A binder to this site on RelE, the mRNA-degrading endonuclease of an actinomycete RelBE toxin-antitoxin system, faced a mixed chemical problem. It had to cover aliphatic side chains on helices and a strand while accommodating the charges and backbone groups around them.

Target sequence: MSDERLWRVELTSPAIRDLGRIPPRYASAIVEFLTAVLPIDPPRMGKPMHNELEGLQGARRGDYRVLYRIDQEQNALFVIRIDHCGRIYRTR

Starting nanobody: EVKLVESGGGLVQPGGSLRLSCAASGSVSSIIFRGWYRQTPGKQRDLVADIFINDNTYYGDSVKGRFTISRDNTKNTVYLQMNSLKPEDTAVYYCYGITRNVRKYWGQGTQVTVSS

All structures and outcomes described here were computed predictions, not experimental measurements. Numbering is sequential along each chain rather than by an antibody scheme, and residues belong to the binder unless marked as the target's.

## Design 1

The changes were Y58→N in CDR2 and V102→A and K104→R in CDR3. Y58 had rested on target P24, V102 on target V9, L11, L34 and T35, and K104 had paired with target E32. In a word, predicted binding was better, and this became the current lead. A102 lost target L11, while the other contacts persisted. No single change could be credited from this comparison.

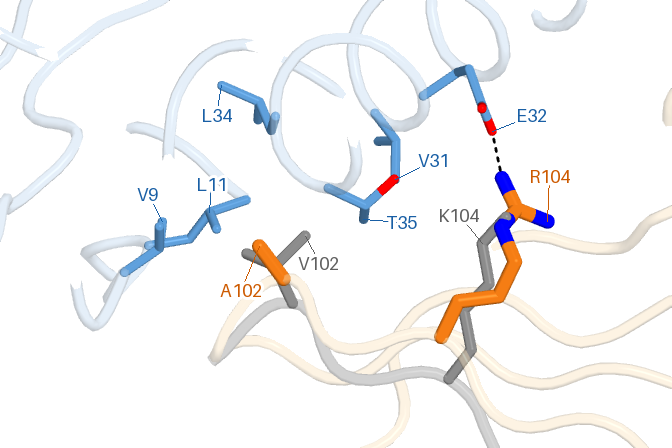
V102→A and K104→R near target V9, L11, E32, L34 and T35, with old side chains gray, new ones orange and target residues blue. In every panel, a dashed line is a polar contact in that particular model; the text goes by what most predictions agree on, which may be fewer bonds.

## Design 2

R100→I, R103→F and R104→N altered CDR3. R100 had made a backbone hydrogen bond with target L11 and touched target I16, R103 had grazed target T35, and R104 had paired with target E32. Predicted affinity fell sharply. No reliable complex emerged, perhaps because three positive charges were removed near acidic target residues.

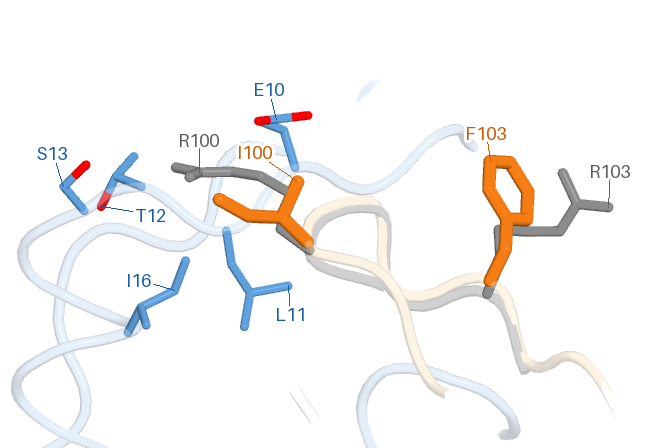
R100→I and R103→F, overlaid on the earlier pose, near target E10, L11 and I16.

## Design 3

N101→S shortened a CDR3 residue that had hydrogen-bonded to target E10. The variant ranked above the current lead in predicted binding and replaced it. S101 only brushed target V9 and E10, so the contacts did not explain the gain.

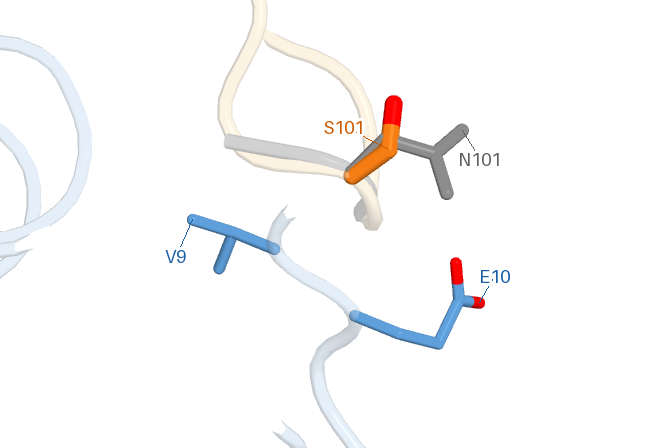
N101→S beside target V9 and E10.

## Design 4

I32→V and F33→I in CDR1 accompanied R104→S. I32 had skimmed target L11 and I16, F33 had covered target A27 and V31, and R104 had paired with target E32. Modelled binding was far down, with no dependable placement. Reduced packing, the missing charge or both may have been responsible.

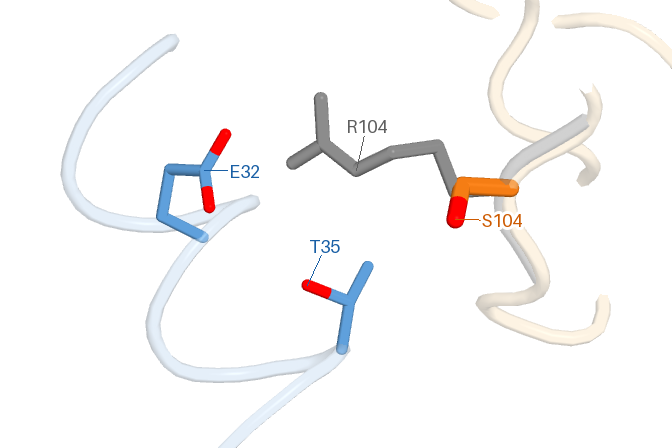
R104→S, overlaid on the earlier pose, near target E32 and T35.

## Design 5

F33→V came with the reversions N58→Y and S101→N. F33 had contacted target A27 and V31, N58 target P24 and R25, and S101, faintly, target V9 and E10. The mutant was expected to bind far less avidly. The reversions kept their contacts, but V33 scarcely reached target V31, suggesting a packing gap. I98 gained target T35, and F52 lost target I16.

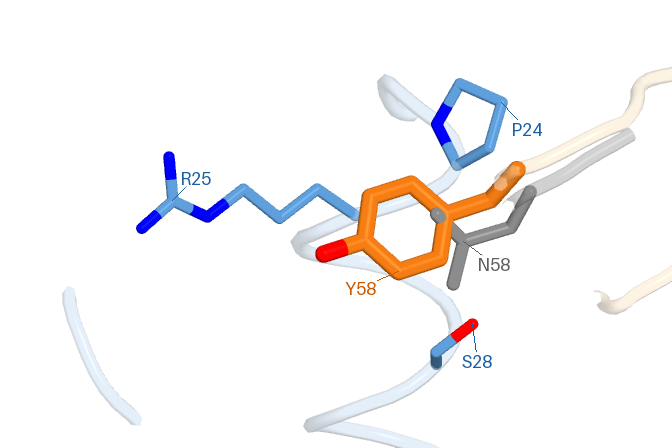
N58→Y beside target P24, R25 and S28.

## Design 6

F52→E in CDR2 was paired with S101→A. F52 had lain against target I16, L19 and G20, while S101 had grazed target V9 and E10. This was a much weaker predicted hit, without a settled pose. A carboxylate probably suited that nonpolar patch poorly, though it was not tested alone.

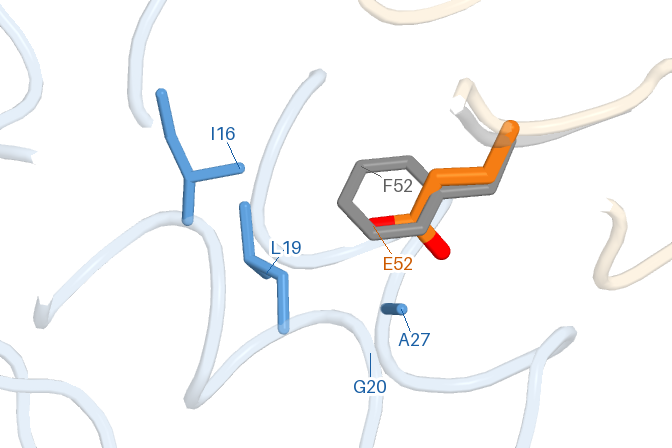
F52→E, overlaid on the earlier pose, near target I16, L19 and G20.

## Design 7

F33→V alone removed the ring that had covered target A27 and V31. In short, predicted binding was far worse. V33 hardly met target V31, and F52 exchanged target I16, L19 and G20 for target A27. New contacts of N54 with target G20 and I98 with target T35 did not compensate. In this background, F33 apparently helped position F52.

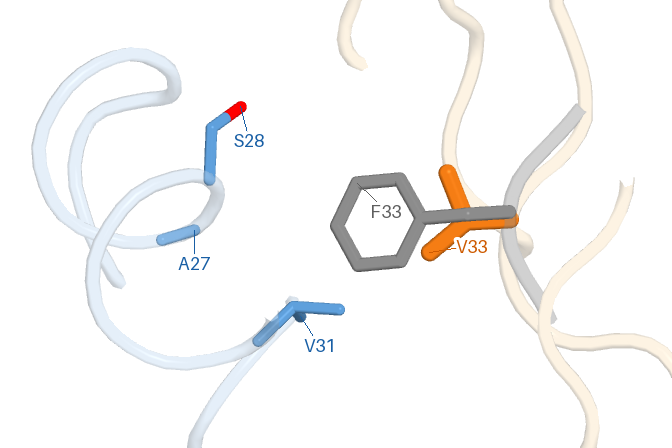
F33→V beside target A27, S28 and V31.

## Design 8

F52→L and S101→N replaced the ring on target I16, L19 and G20 and the serine bordering target V9 and E10. With both in place, computed affinity dropped steeply, and the binding mode was uncertain. The reversion undid an earlier gain, leaving leucine's share unclear.

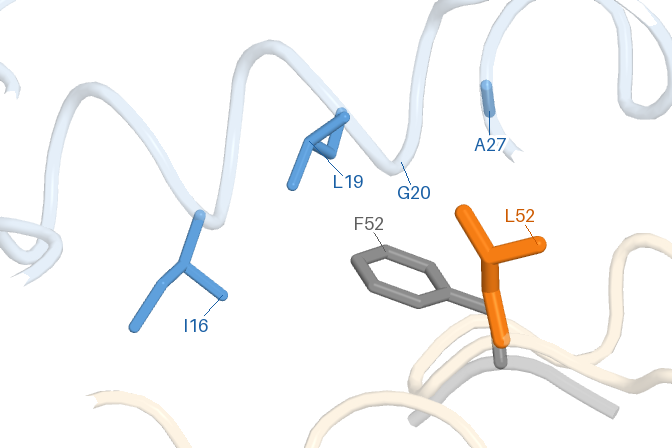
F52→L near target I16, L19, G20 and A27.

## Design 9

N58→F and R104→I put hydrophobic groups where N58 had met target P24 and R25 and R104 had paired with target E32. The variant ranked far below the current lead as a predicted binder. It could not be placed reliably, possibly because isoleucine could not pair with the glutamate.

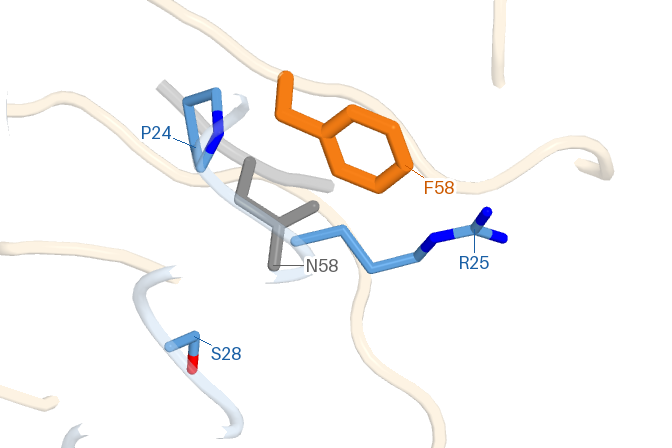
N58→F near target P24, R25 and S28.

## Design 10

F52→L was combined with T57→Q in CDR2. F52 had covered target I16, L19 and G20, whereas T57 had just reached target P24. Predicted binding went down heavily, and no clear pose remained. The broader contacts of F52 made its loss the likelier cause, but neither change was isolated.

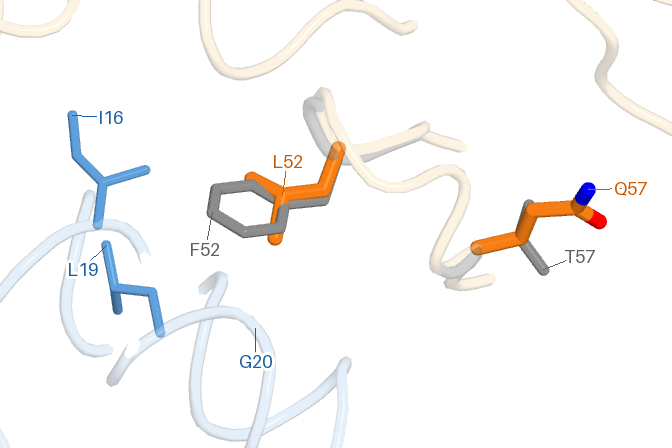
F52→L and T57→Q, overlaid on the earlier pose, near target I16, L19 and G20.

## Design 11

D50→T and F52→E moved a negative charge along CDR2. D50 had hydrogen-bonded to target S28, and F52 had covered target I16, L19 and G20. The mutant was predicted to bind much less tightly and lacked a convincing pose. It may have both lost a hydrogen bond and forced charge against nonpolar surface.

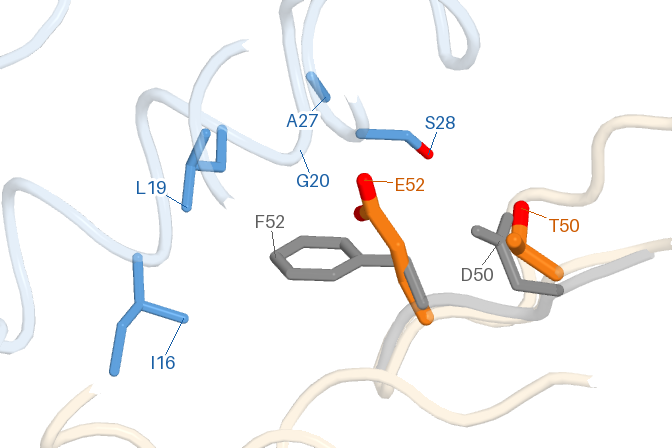
F52→E and D50→T, overlaid on the earlier pose, near target I16, L19, G20 and S28.

## Design 12

N58→K and S101→K introduced lysines where N58 had touched target P24 and R25 and S101 had skimmed target V9 and E10. The result was a far weaker computed hit with no trustworthy placement. Repulsion from target R25 or crowding at position 101 were plausible causes.

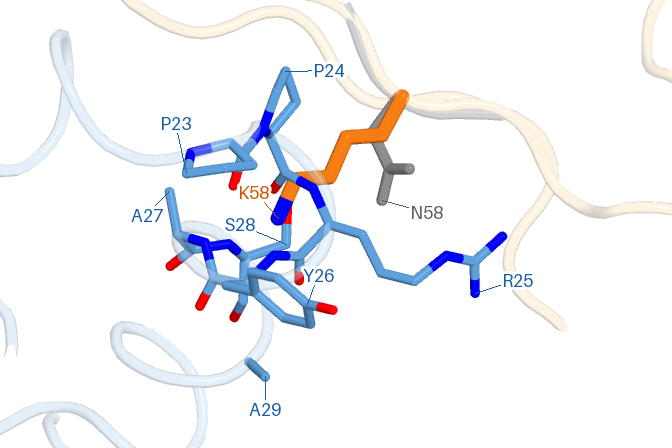
N58→K, overlaid on the earlier pose, near target P24, R25 and S28.

## Design 13

I53→Y enlarged a CDR2 residue that had grazed target I16, and I98→V trimmed a CDR3 residue resting on target V31. The verdict on predicted binding was better, and both were carried forward. Y53 settled against target I16, and V98 reached target V31 and T35. F33 gained target S28, while F52 lost target I16. Improved packing at either changed position could have explained the gain.

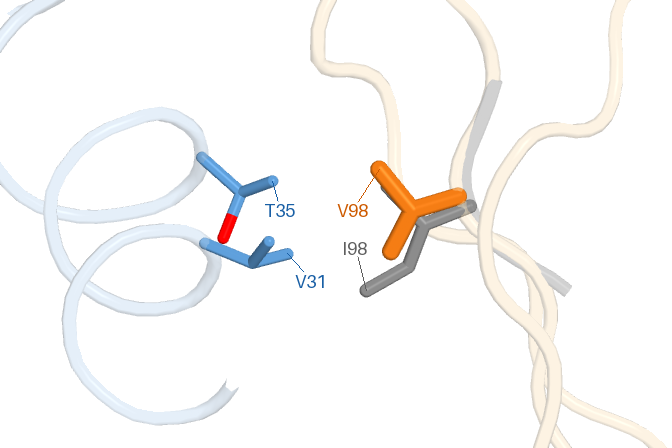
I98→V beside target V31 and T35.

## Design 14

N58→Y was combined with A102→R. N58 had touched target P24 and R25 and by now hydrogen-bonded to target S28; A102 had sat against target V9, L34 and T35. Modelled affinity fell greatly, leaving no secure pose. Arginine was probably too large and polar for that recess, although tyrosine may also have cost the hydrogen bond.

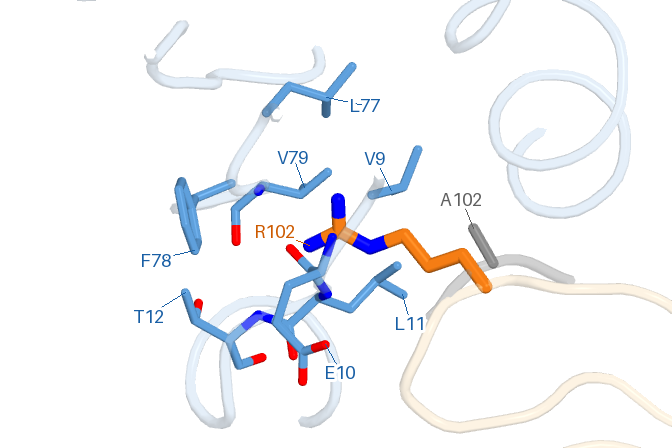
A102→R, overlaid on the earlier pose, near target V9, L11, L77 and V79.

## Design 15

I32→V and R104→H altered the contact with target I16 and the salt bridge to target E32, respectively. Predicted binding ranked far below that of the current lead, and the pose was unresolved. Histidine, shorter and mostly neutral, was likely a poor partner for glutamate, but valine may also have weakened packing.

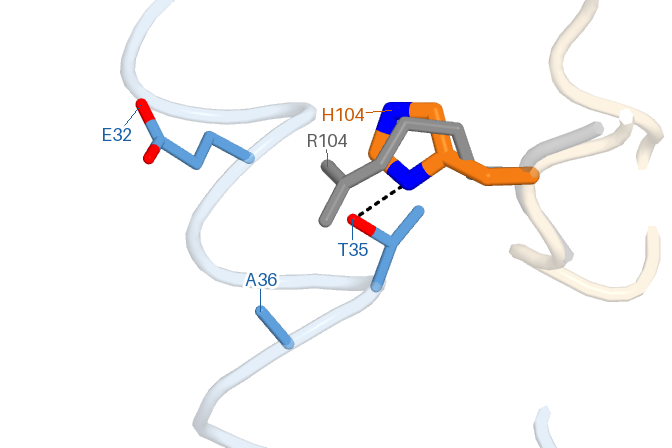
R104→H near target E32, T35 and A36.

## Design 16

V28→T changed a CDR1 residue with no persistent target contact. Predicted binding was about flat, and the current lead stayed. Threonine made no lasting contact either, which probably explained the indifference.

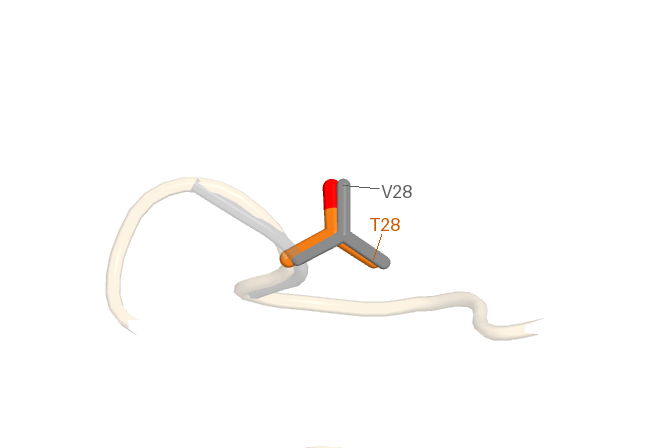
V28→T, with no target residue close enough to draw.

## Design 17

V98→T and R104→K replaced the valine on target V31 and T35 and the arginine paired with target E32. The mutant was expected to bind less avidly. K104 kept the salt bridge, while T98 retained only target V31. A hydroxyl may have suited this patch less than a methyl, though lysine could have contributed.

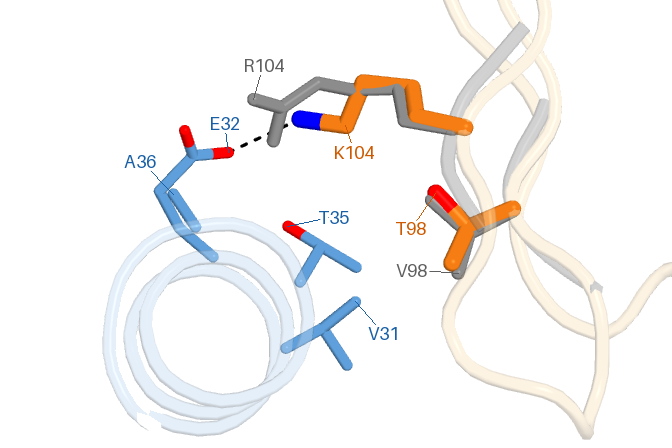
V98→T and R104→K beside target V31, E32 and T35.

## Design 18

A102→V restored the starting residue where alanine had met target V9, L34 and T35. It gave a weaker predicted hit. Valine added target L11, Y53 bonded to the backbone of target I16, and F52 traded target G20 for target A27. The extra bulk seemingly shifted the binder, suggesting that alanine had helped in design 1.

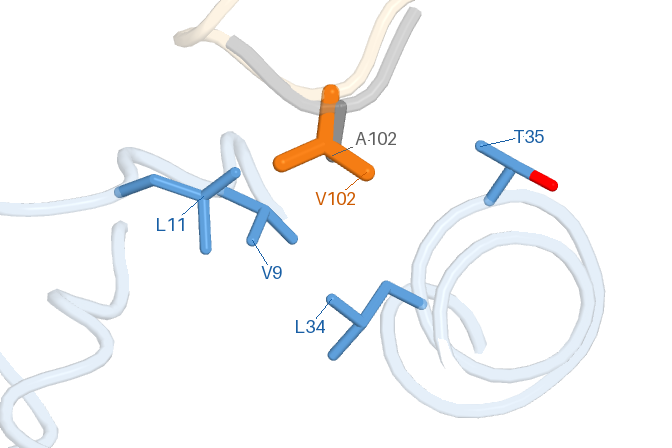
A102→V beside target V9, L11, L34 and T35.

## Design 19

F33→V and F52→L removed two rings, the first lying on target S28 and V31, the second on target L19 and G20. Put simply, predicted binding was better, and this became the current lead. V33 kept target V31, and L52 kept target L19. Y53 gained hydrogen bonds to the backbone of target I16 and R17, and R104 met target T35.

Each change had previously appeared only in much poorer designs. Shrinking both together, or doing so with Y53 and V98 present, may have let the surfaces settle differently.

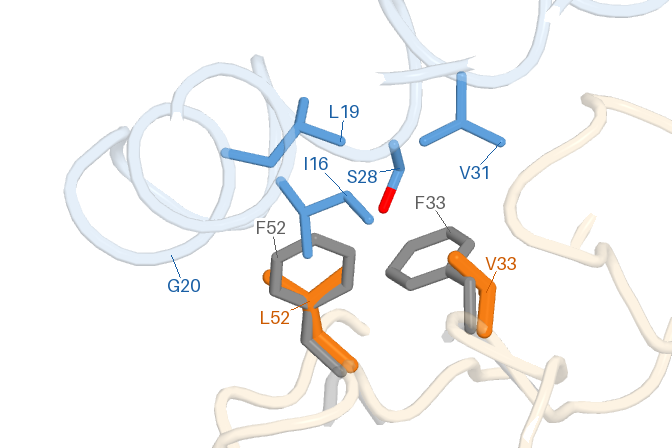
F52→L and F33→V beside target I16, L19, G20, S28 and V31.

## What the predictions favored

Design 19 was the best overall, with far better predicted binding than the start and a confidently modelled interface.

Final sequence: EVKLVESGGGLVQPGGSLRLSCAASGSVSSIIVRGWYRQTPGKQRDLVADILYNDNTNYGDSVKGRFTISRDNTKNTVYLQMNSLKPEDTAVYYCYGVTRSARRYWGQGTQVTVSS

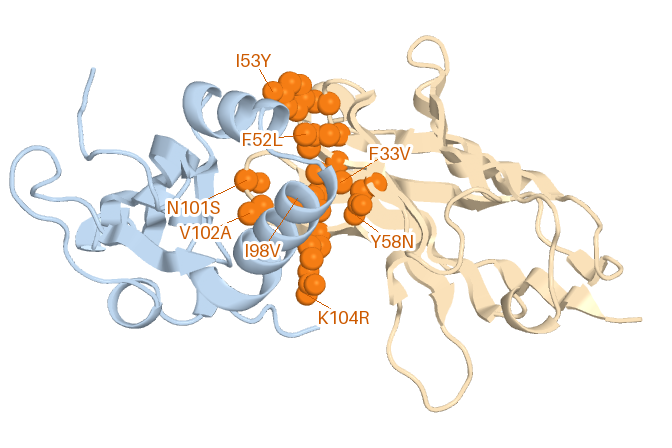
The final complex, with the target pale blue, the binder pale orange and side chains differing from the start as orange spheres.

The predictions favored compact nonpolar side chains on the hydrophobic surface: I32 on target I16, V33 and V98 on target V31, L52 on target L19, and a small A102 against target V9, L34 and T35. V33 and L52 were favored only as a pair, alongside Y53 and V98.

Polar contacts surrounded this core. Y53, N54 and N56 bonded to the target's helical backbone, D50 and N58 to target S28, and R100 to target E10, L11 and S13. Serine was preferred to asparagine at 101. Every lead had a basic residue at 104, although its salt bridge to target E32 was not among the final contacts.

The predictions disfavored enlarging 102 or shrinking 33 alone. Designs with glutamate at 52, bulky replacements for N58 or no positive charge at 104 also fared poorly, though each carried other changes too.